Minibinder variants against L-rhamnose mutarotase

The target is L-rhamnose mutarotase from Alphaproteobacteria.

Target sequence: MSNAMPAPTTRHVLLLDIHPDDANVSAYRDWHRAGGPPEAITRSIRQSGIVSLEIWHMFDRLAMVMETAPGFSFEAKAAADAADPDVQAWEALMDQFQRRLPSAPTDTKWVRAQRIYSLDDQP

Starting binder sequence: MSEEEKKSLKELEKLLKKLRKELRKEEGVTEEMIERIIESFRRVFEKARKGGLNLKKIVKNLAKAGKRWKKGYRQAAKDAREEAERRERGEIR

Co-folded model of the target and the binder:
Amino acid sequence: MSNAMPAPTTRHVLLLDIHPDDANVSAYRDWHRAGGPPEAITRSIRQSGIVSLEIWHMFDRLAMVMETAPGFSFEAKAAADAADPDVQAWEALMDQFQRRLPSAPTDTKWVRAQRIYSLDDQP
Amino acid sequence: MSEEEKKSLKELEKLLKKLRKELRKEEGVTEEMIERIIESFRRVFEKARKGGLNLKKIVKNLAKAGKRWKKGYRQAAKDAREEAERRERGEIR
């Protein structure tokens, strides 16, 4: 039995807000339960080189934590999404729940956060 | 289905009819691609209706999504054509 090293991945954290009323949050969470998102969305994510993707919620904030394989490109994923009707329909539904961050760049929903600390960087 | 839901469904079908007409004019867009986007929009609308969401807002968002898809497809088709032309010229840029 071979003992292959796992391929390296890169971690990304992205932020977005959500309308924080209980009904909205509850519906949003229900849409993301196991089997909730359309199969086409999950397939699109896996095919782009995203190895792991989690969405976390607190108050009016969402945090997406994802890990990507070598060769993943945010620009390539954005271009594929723009041309994918299933993704565009899903995004139209998600827009009901989500609220853009006040300083988000034009035409951006999920904003990539900068890592400003890593324990591994410390002496 | 309520009268409000029936009204929003009529607005959806009007949107889809307009989108279908526009997409048939796009170079390289096939009937299969058009049917895929139409079906995807109907599926999202139905899920939103069953979930009690604001259907007027959903239709408005789907109209925006249709415009974004058309723009994204045009760019993807342009990129694919340019890549194919580069390959036909061999390794010349």

All structures and binding effects described here come from computation, and none has been measured.

Mutant 1 is V44→T. In the starting binder, V44 sits in helix 2 and rests against target A89. The mutant is expected to be a much stronger binder and becomes the current lead. T44 still meets A89, and binder L53 gains a contact with target L93. Threonine is about the size of valine but more polar. Its hydroxyl makes no evident hydrogen bond to the target, so the benefit may come from a subtle change in how the binder sits.

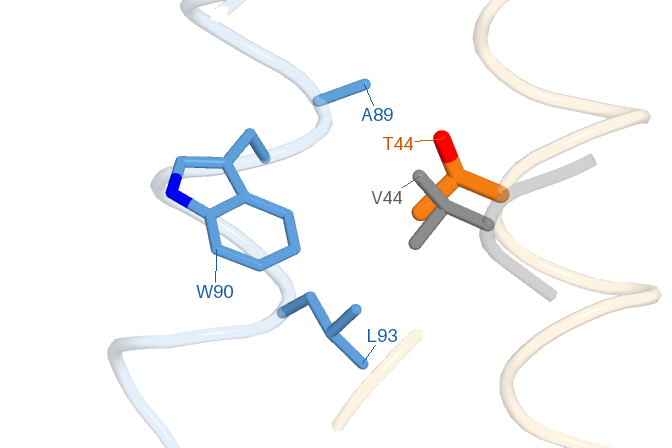
V44→T beside target A89, W90 and L93, with the old side chain in gray, the new one in orange and target residues in blue. These views use one predicted model apiece and draw its polar contacts as dashes; only those that persist from model to model count as bonds in the text.

Mutant 2 is S40→F. Binder S40, in helix 2, lies against target P85 and hydrogen-bonds to its backbone and to target D86. The predicted loss is large, and the lead keeps serine. The mutant cannot be placed reliably on the target. Phenylalanine lacks the hydroxyl those bonds need, and its ring is probably too bulky for so close an approach.

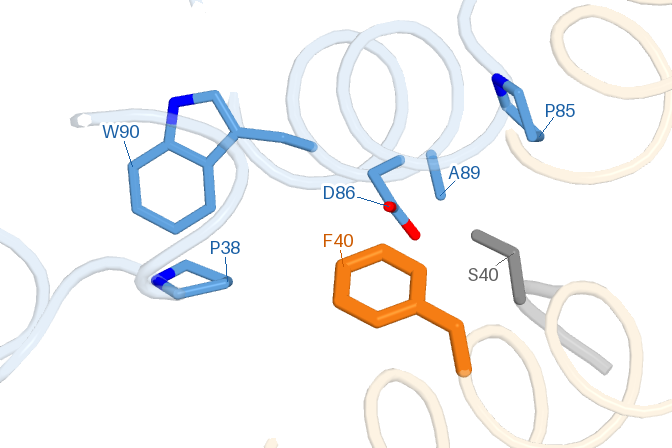
S40→F with target P38, P85, D86, A89 and W90.

Mutant 3 is A65→S, at a helix 3 alanine that packs against target Q88. Much weaker binding is expected, so the mutation is dropped. No dependable bound arrangement emerges to show why. One possibility is that this close-packed spot has neither room nor a hydrogen-bonding partner for an added hydroxyl.

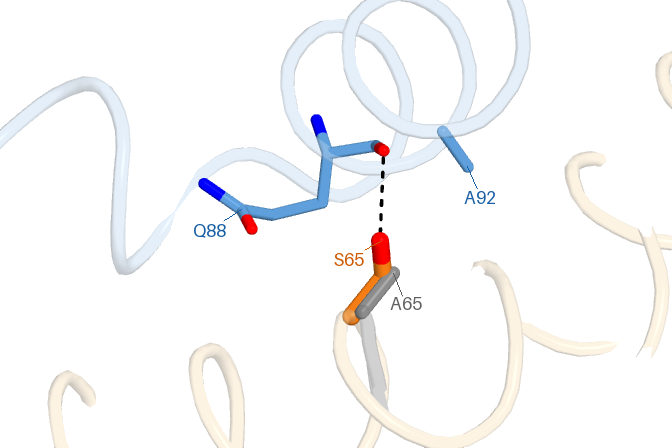
A65→S near target Q88 and A92.

Mutant 4 is N61→Y. From helix 3, binder N61 touches target A92 and hydrogen-bonds to its backbone. The result is a large predicted loss, and asparagine stays. Y61 spreads over target A92, D95 and Q96 without the hydrogen bond. Elsewhere, binder W69 gains contact with target D84, while binder L53 leaves target W31. The broader packing apparently cannot replace a short polar side chain matched to the backbone.

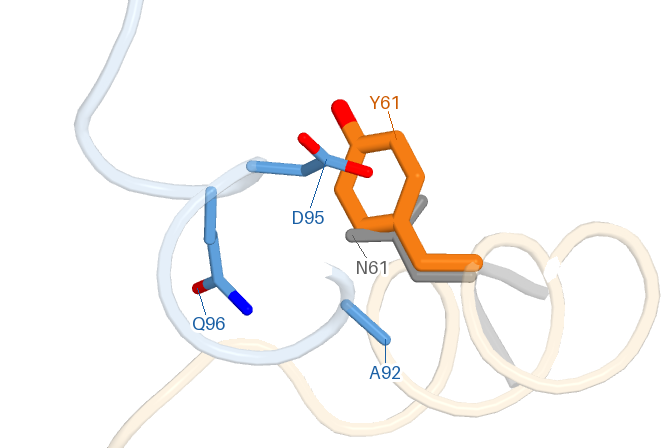
N61→Y alongside target A92, D95 and Q96.

Mutant 5 is W69→L. In the current lead, W69 of helix 3 lies on target A83 and hydrogen-bonds to its backbone. A large gain is predicted, and L69 joins T44 in the lead. Leucine contacts target A83, D84, P85 and Q88, while binder Y73 now packs against A83 and bonds to its backbone. The smaller, branched side chain probably fits this patch better than the rigid indole and lets Y73 approach.

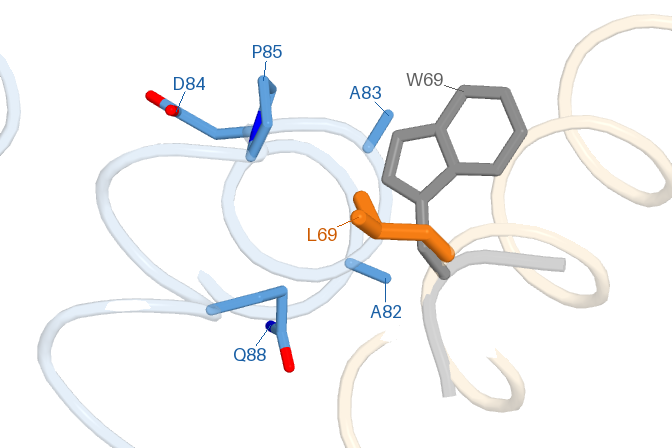
W69→L among target A82, A83, D84, P85 and Q88.

Mutant 6 is E88→R. Binder E88 lies near the end of helix 3 and has no persistent contact with the target. Predicted binding is essentially unchanged, and the lead stands. Arginine finds no lasting partner either, which suggests that the site is too remote for a charge reversal to matter.

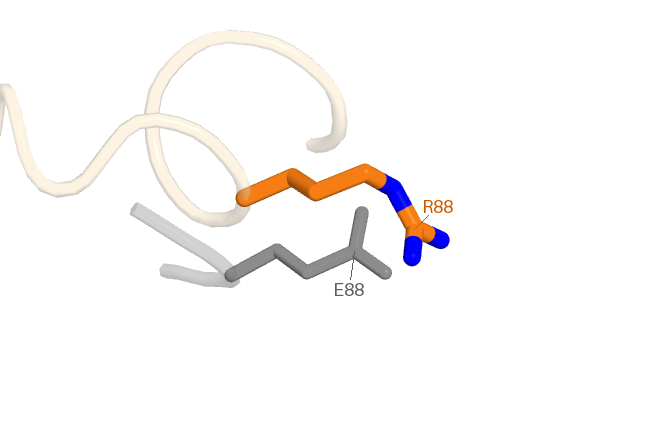
E88→R on the binder, with no target residue close enough to draw.

Mutant 7 is K57→E, at a helix 3 lysine that leans on target Q96. It is expected to bind about as well as the current lead and is not carried forward. E57 keeps the Q96 contact, which seems to depend on packing more than on the sign of the charge.

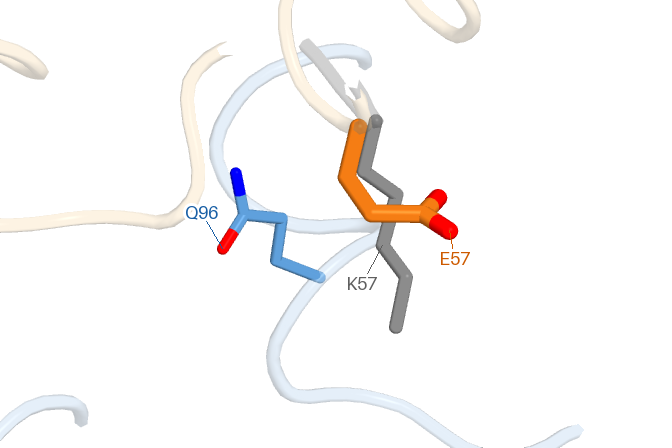
K57→E next to target Q96.

Mutant 8 is L69→A. Binder L69 covers target A83, D84, P85 and Q88. This mutant is expected to be a far weaker binder, so leucine remains. A69 only grazes target A82, and binder Y73 loses its hydrogen bond to the backbone of target A83. Taken with the tryptophan comparison, this points to a preference for intermediate size: a methyl group is probably too short to fill the space.

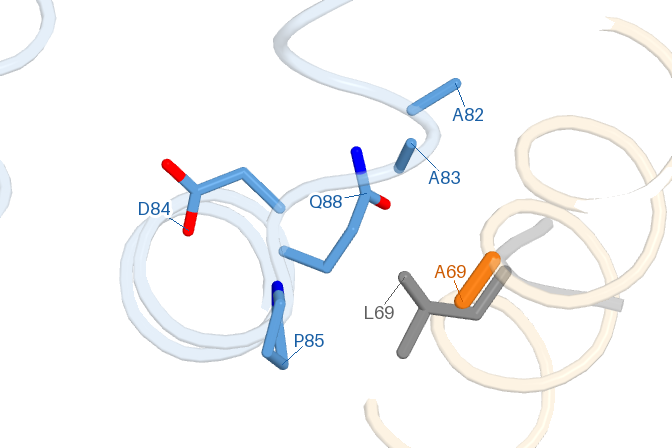
L69→A with target A82, A83, D84, P85 and Q88.

Mutant 9 is I37→A. Binder I37, in helix 2, packs against target P85. The mutation brings a predicted gain, and the current lead now carries A37, T44 and L69. Alanine still reaches P85, although binder Y73 loses its hydrogen bond to the backbone of target A83. These contacts do not explain the improvement, though less crowding at the proline is plausible. The Y73 bond appears dispensable.

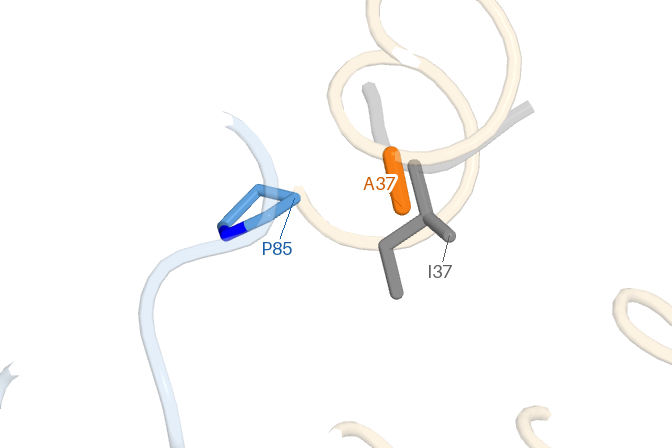
I37→A beside target P85.

Mutant 10 is K57→R, at the binder lysine that rests on target Q96. The prediction shows no appreciable change, and the lead retains lysine. R57 makes the same contact. Lysine, glutamate and arginine all offer a stretch of methylene groups, which may be all that this contact uses.

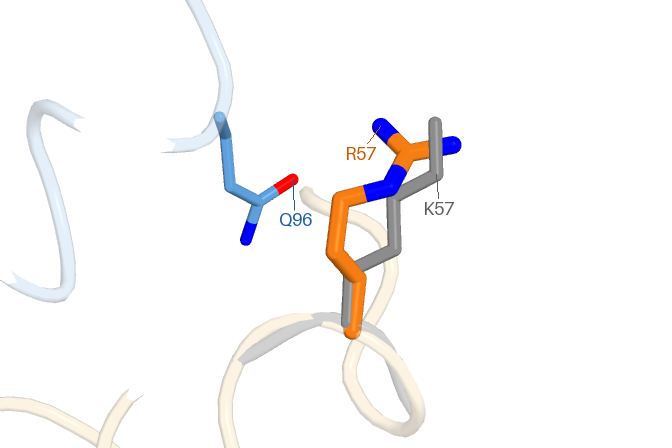
K57→R near target Q96.

Mutant 11 is R68→L. In the current lead, R68 reaches from helix 3 to hydrogen-bond with target Q88. Predicted binding falls sharply, and the mutation is set aside. How the mutant would sit on the target is uncertain. Leucine's side chain cannot form the bond, and it is probably a poor match for a polar area that also includes the target's acidic E91 and D95.

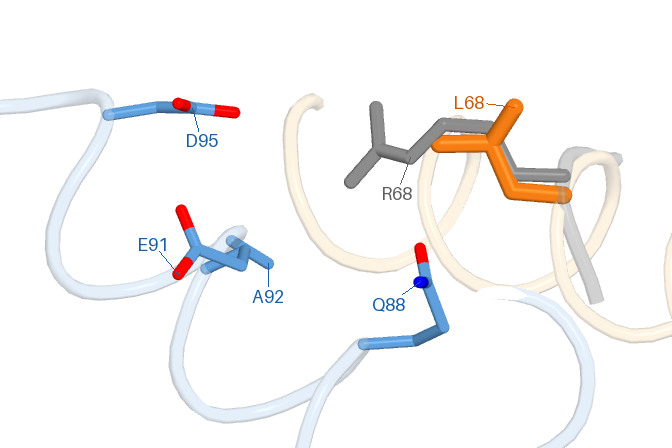
R68→L, overlaid on the current lead's pose, with target Q88, E91, A92 and D95.

Mutant 12 is A76→V. Binder A76, further along helix 3, just brushes target A83. Neither a gain nor a loss is predicted, so alanine stays. V76 is likewise only in glancing contact with A83, and at this edge of the interface the extra carbons probably bury little surface.

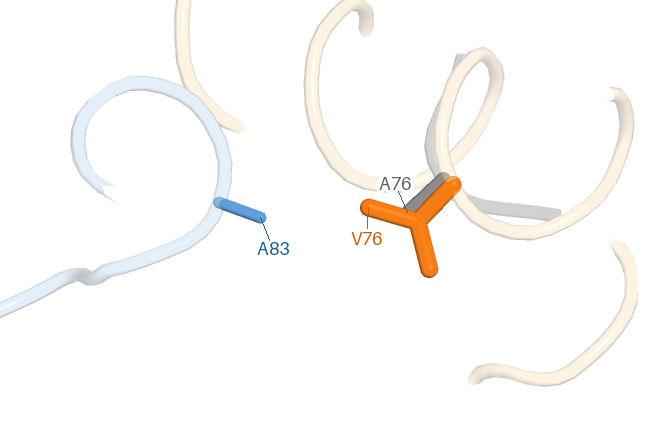
A76→V and target A83.

Mutant 13 is Y73→M. Binder Y73, in helix 3, now packs against target A83 without a hydrogen bond. The mutant comes out about level in predicted binding, leaving the lead as it is. M73 also rests on A83, so a flexible nonpolar chain seems able to stand in for the aromatic ring.

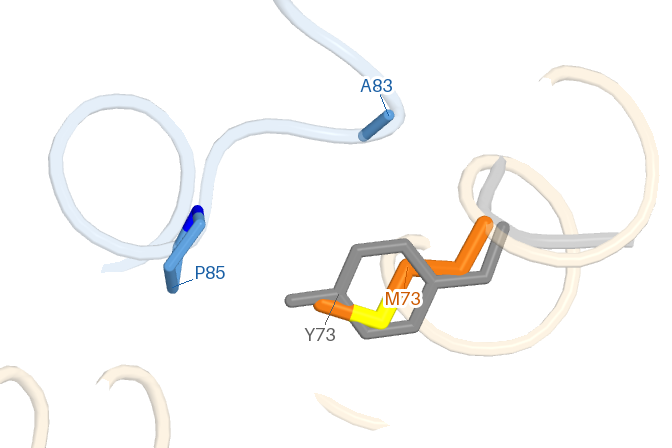
Y73→M near target A83 and P85.

Mutant 14 is L69→A, this time in the lead that carries A37, where L69 touches target A83, P85 and Q88. It is expected to be a weaker binder and is not kept. A69 again does no more than skim target A82. The predicted loss is smaller than in mutant 8, but lost leucine packing is the likely cause in both backgrounds.

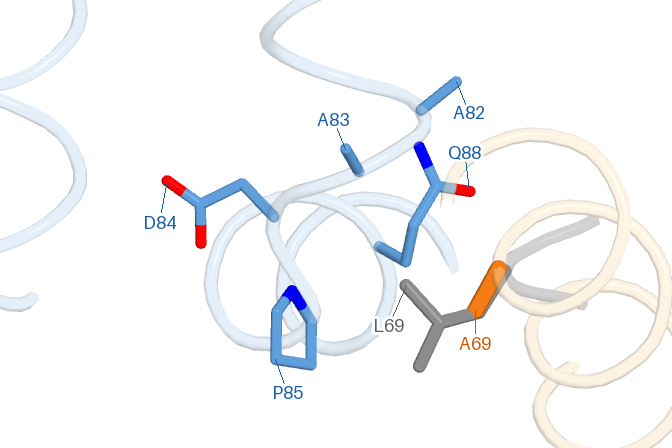
L69→A among target A82, A83, D84, P85 and Q88.

Mutant 15 is R43→K. Binder R43, in helix 2, forms a salt bridge with target D86. Predicted binding holds roughly steady, and the lead keeps arginine. K43 has no stable contact with the target, so the bridge seems to contribute little. Lysine does preserve the positive charge, however, and any need for that charge remains untested.

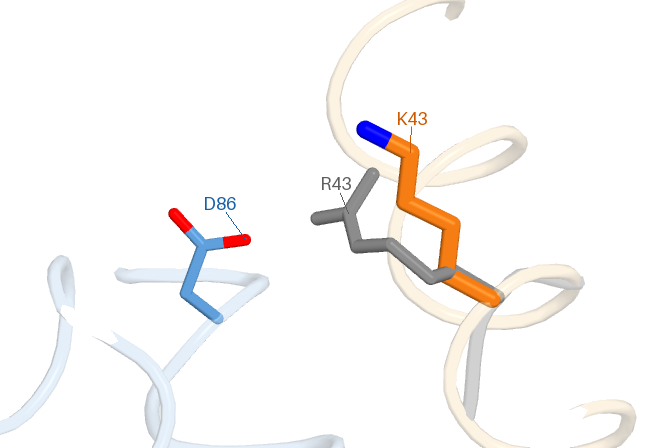
R43→K beside target D86.

Mutant 16 is I58→M. Binder I58, in helix 3, sits against target L93 and Q96. Comparable binding is expected, and the mutation is not adopted. M58 keeps L93 and trades Q96 for target A92. Binder T44 also picks up target L93, while binder L53 loses target W31. These packing changes may simply offset one another.

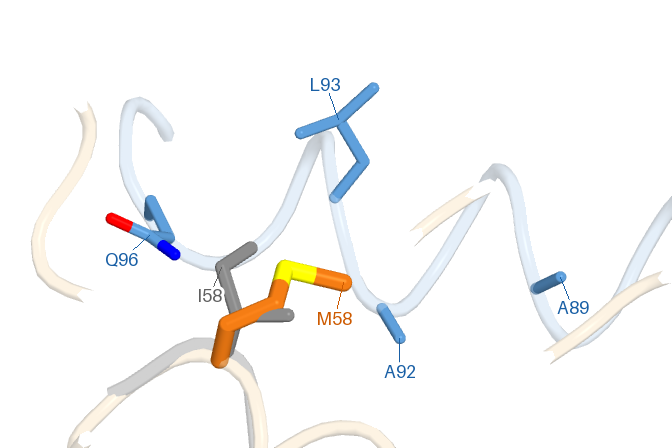
I58→M with target A89, A92, L93 and Q96.

The best design of the series is mutant 9, which differs from the start by I37→A + V44→T + W69→L. It is expected to be a much stronger binder than the starting design, and its interface is modelled with confidence.

Final binder sequence: MSEEEKKSLKELEKLLKKLRKELRKEEGVTEEMIERAIESFRRTFEKARKGGLNLKKIVKNLAKAGKRLKKGYRQAAKDAREEAERRERGEIR

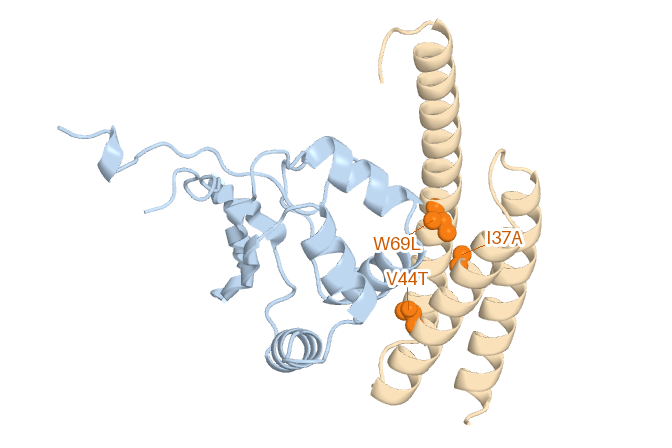
The whole final complex, with the target in pale blue, the binder in pale orange and the side chains changed by I37→A + V44→T + W69→L as orange spheres.

The predictions favor a binder whose helices 2 and 3 fit closely along the target's mostly helical stretch from A83 to F97. On binder helix 2, they favor compact residues: alanine at 37 against target P85, serine at 40 for hydrogen bonds to target D86 and the P85 backbone, and threonine over valine at 44 against target A89. On helix 3, they favor asparagine at 61 bonding to the backbone of target A92, alanine at 65 and a hydrogen-bonding arginine at 68 against target Q88, and a medium-sized nonpolar leucine at 69 across target A83, P85 and Q88.

Binder F41, K47, L53, N54 and L62 also contact the target in the model, but their preferences are untested. Binder positions 43, 57, 58, 73, 76 and 88 accept the substitutions tried with little predicted effect. The predictions argue against large aromatics in place of the short hydrogen-bonding residues at 40 and 61, a hydroxyl at 65, leucine at 68, and a side chain as large as tryptophan or as small as alanine at 69.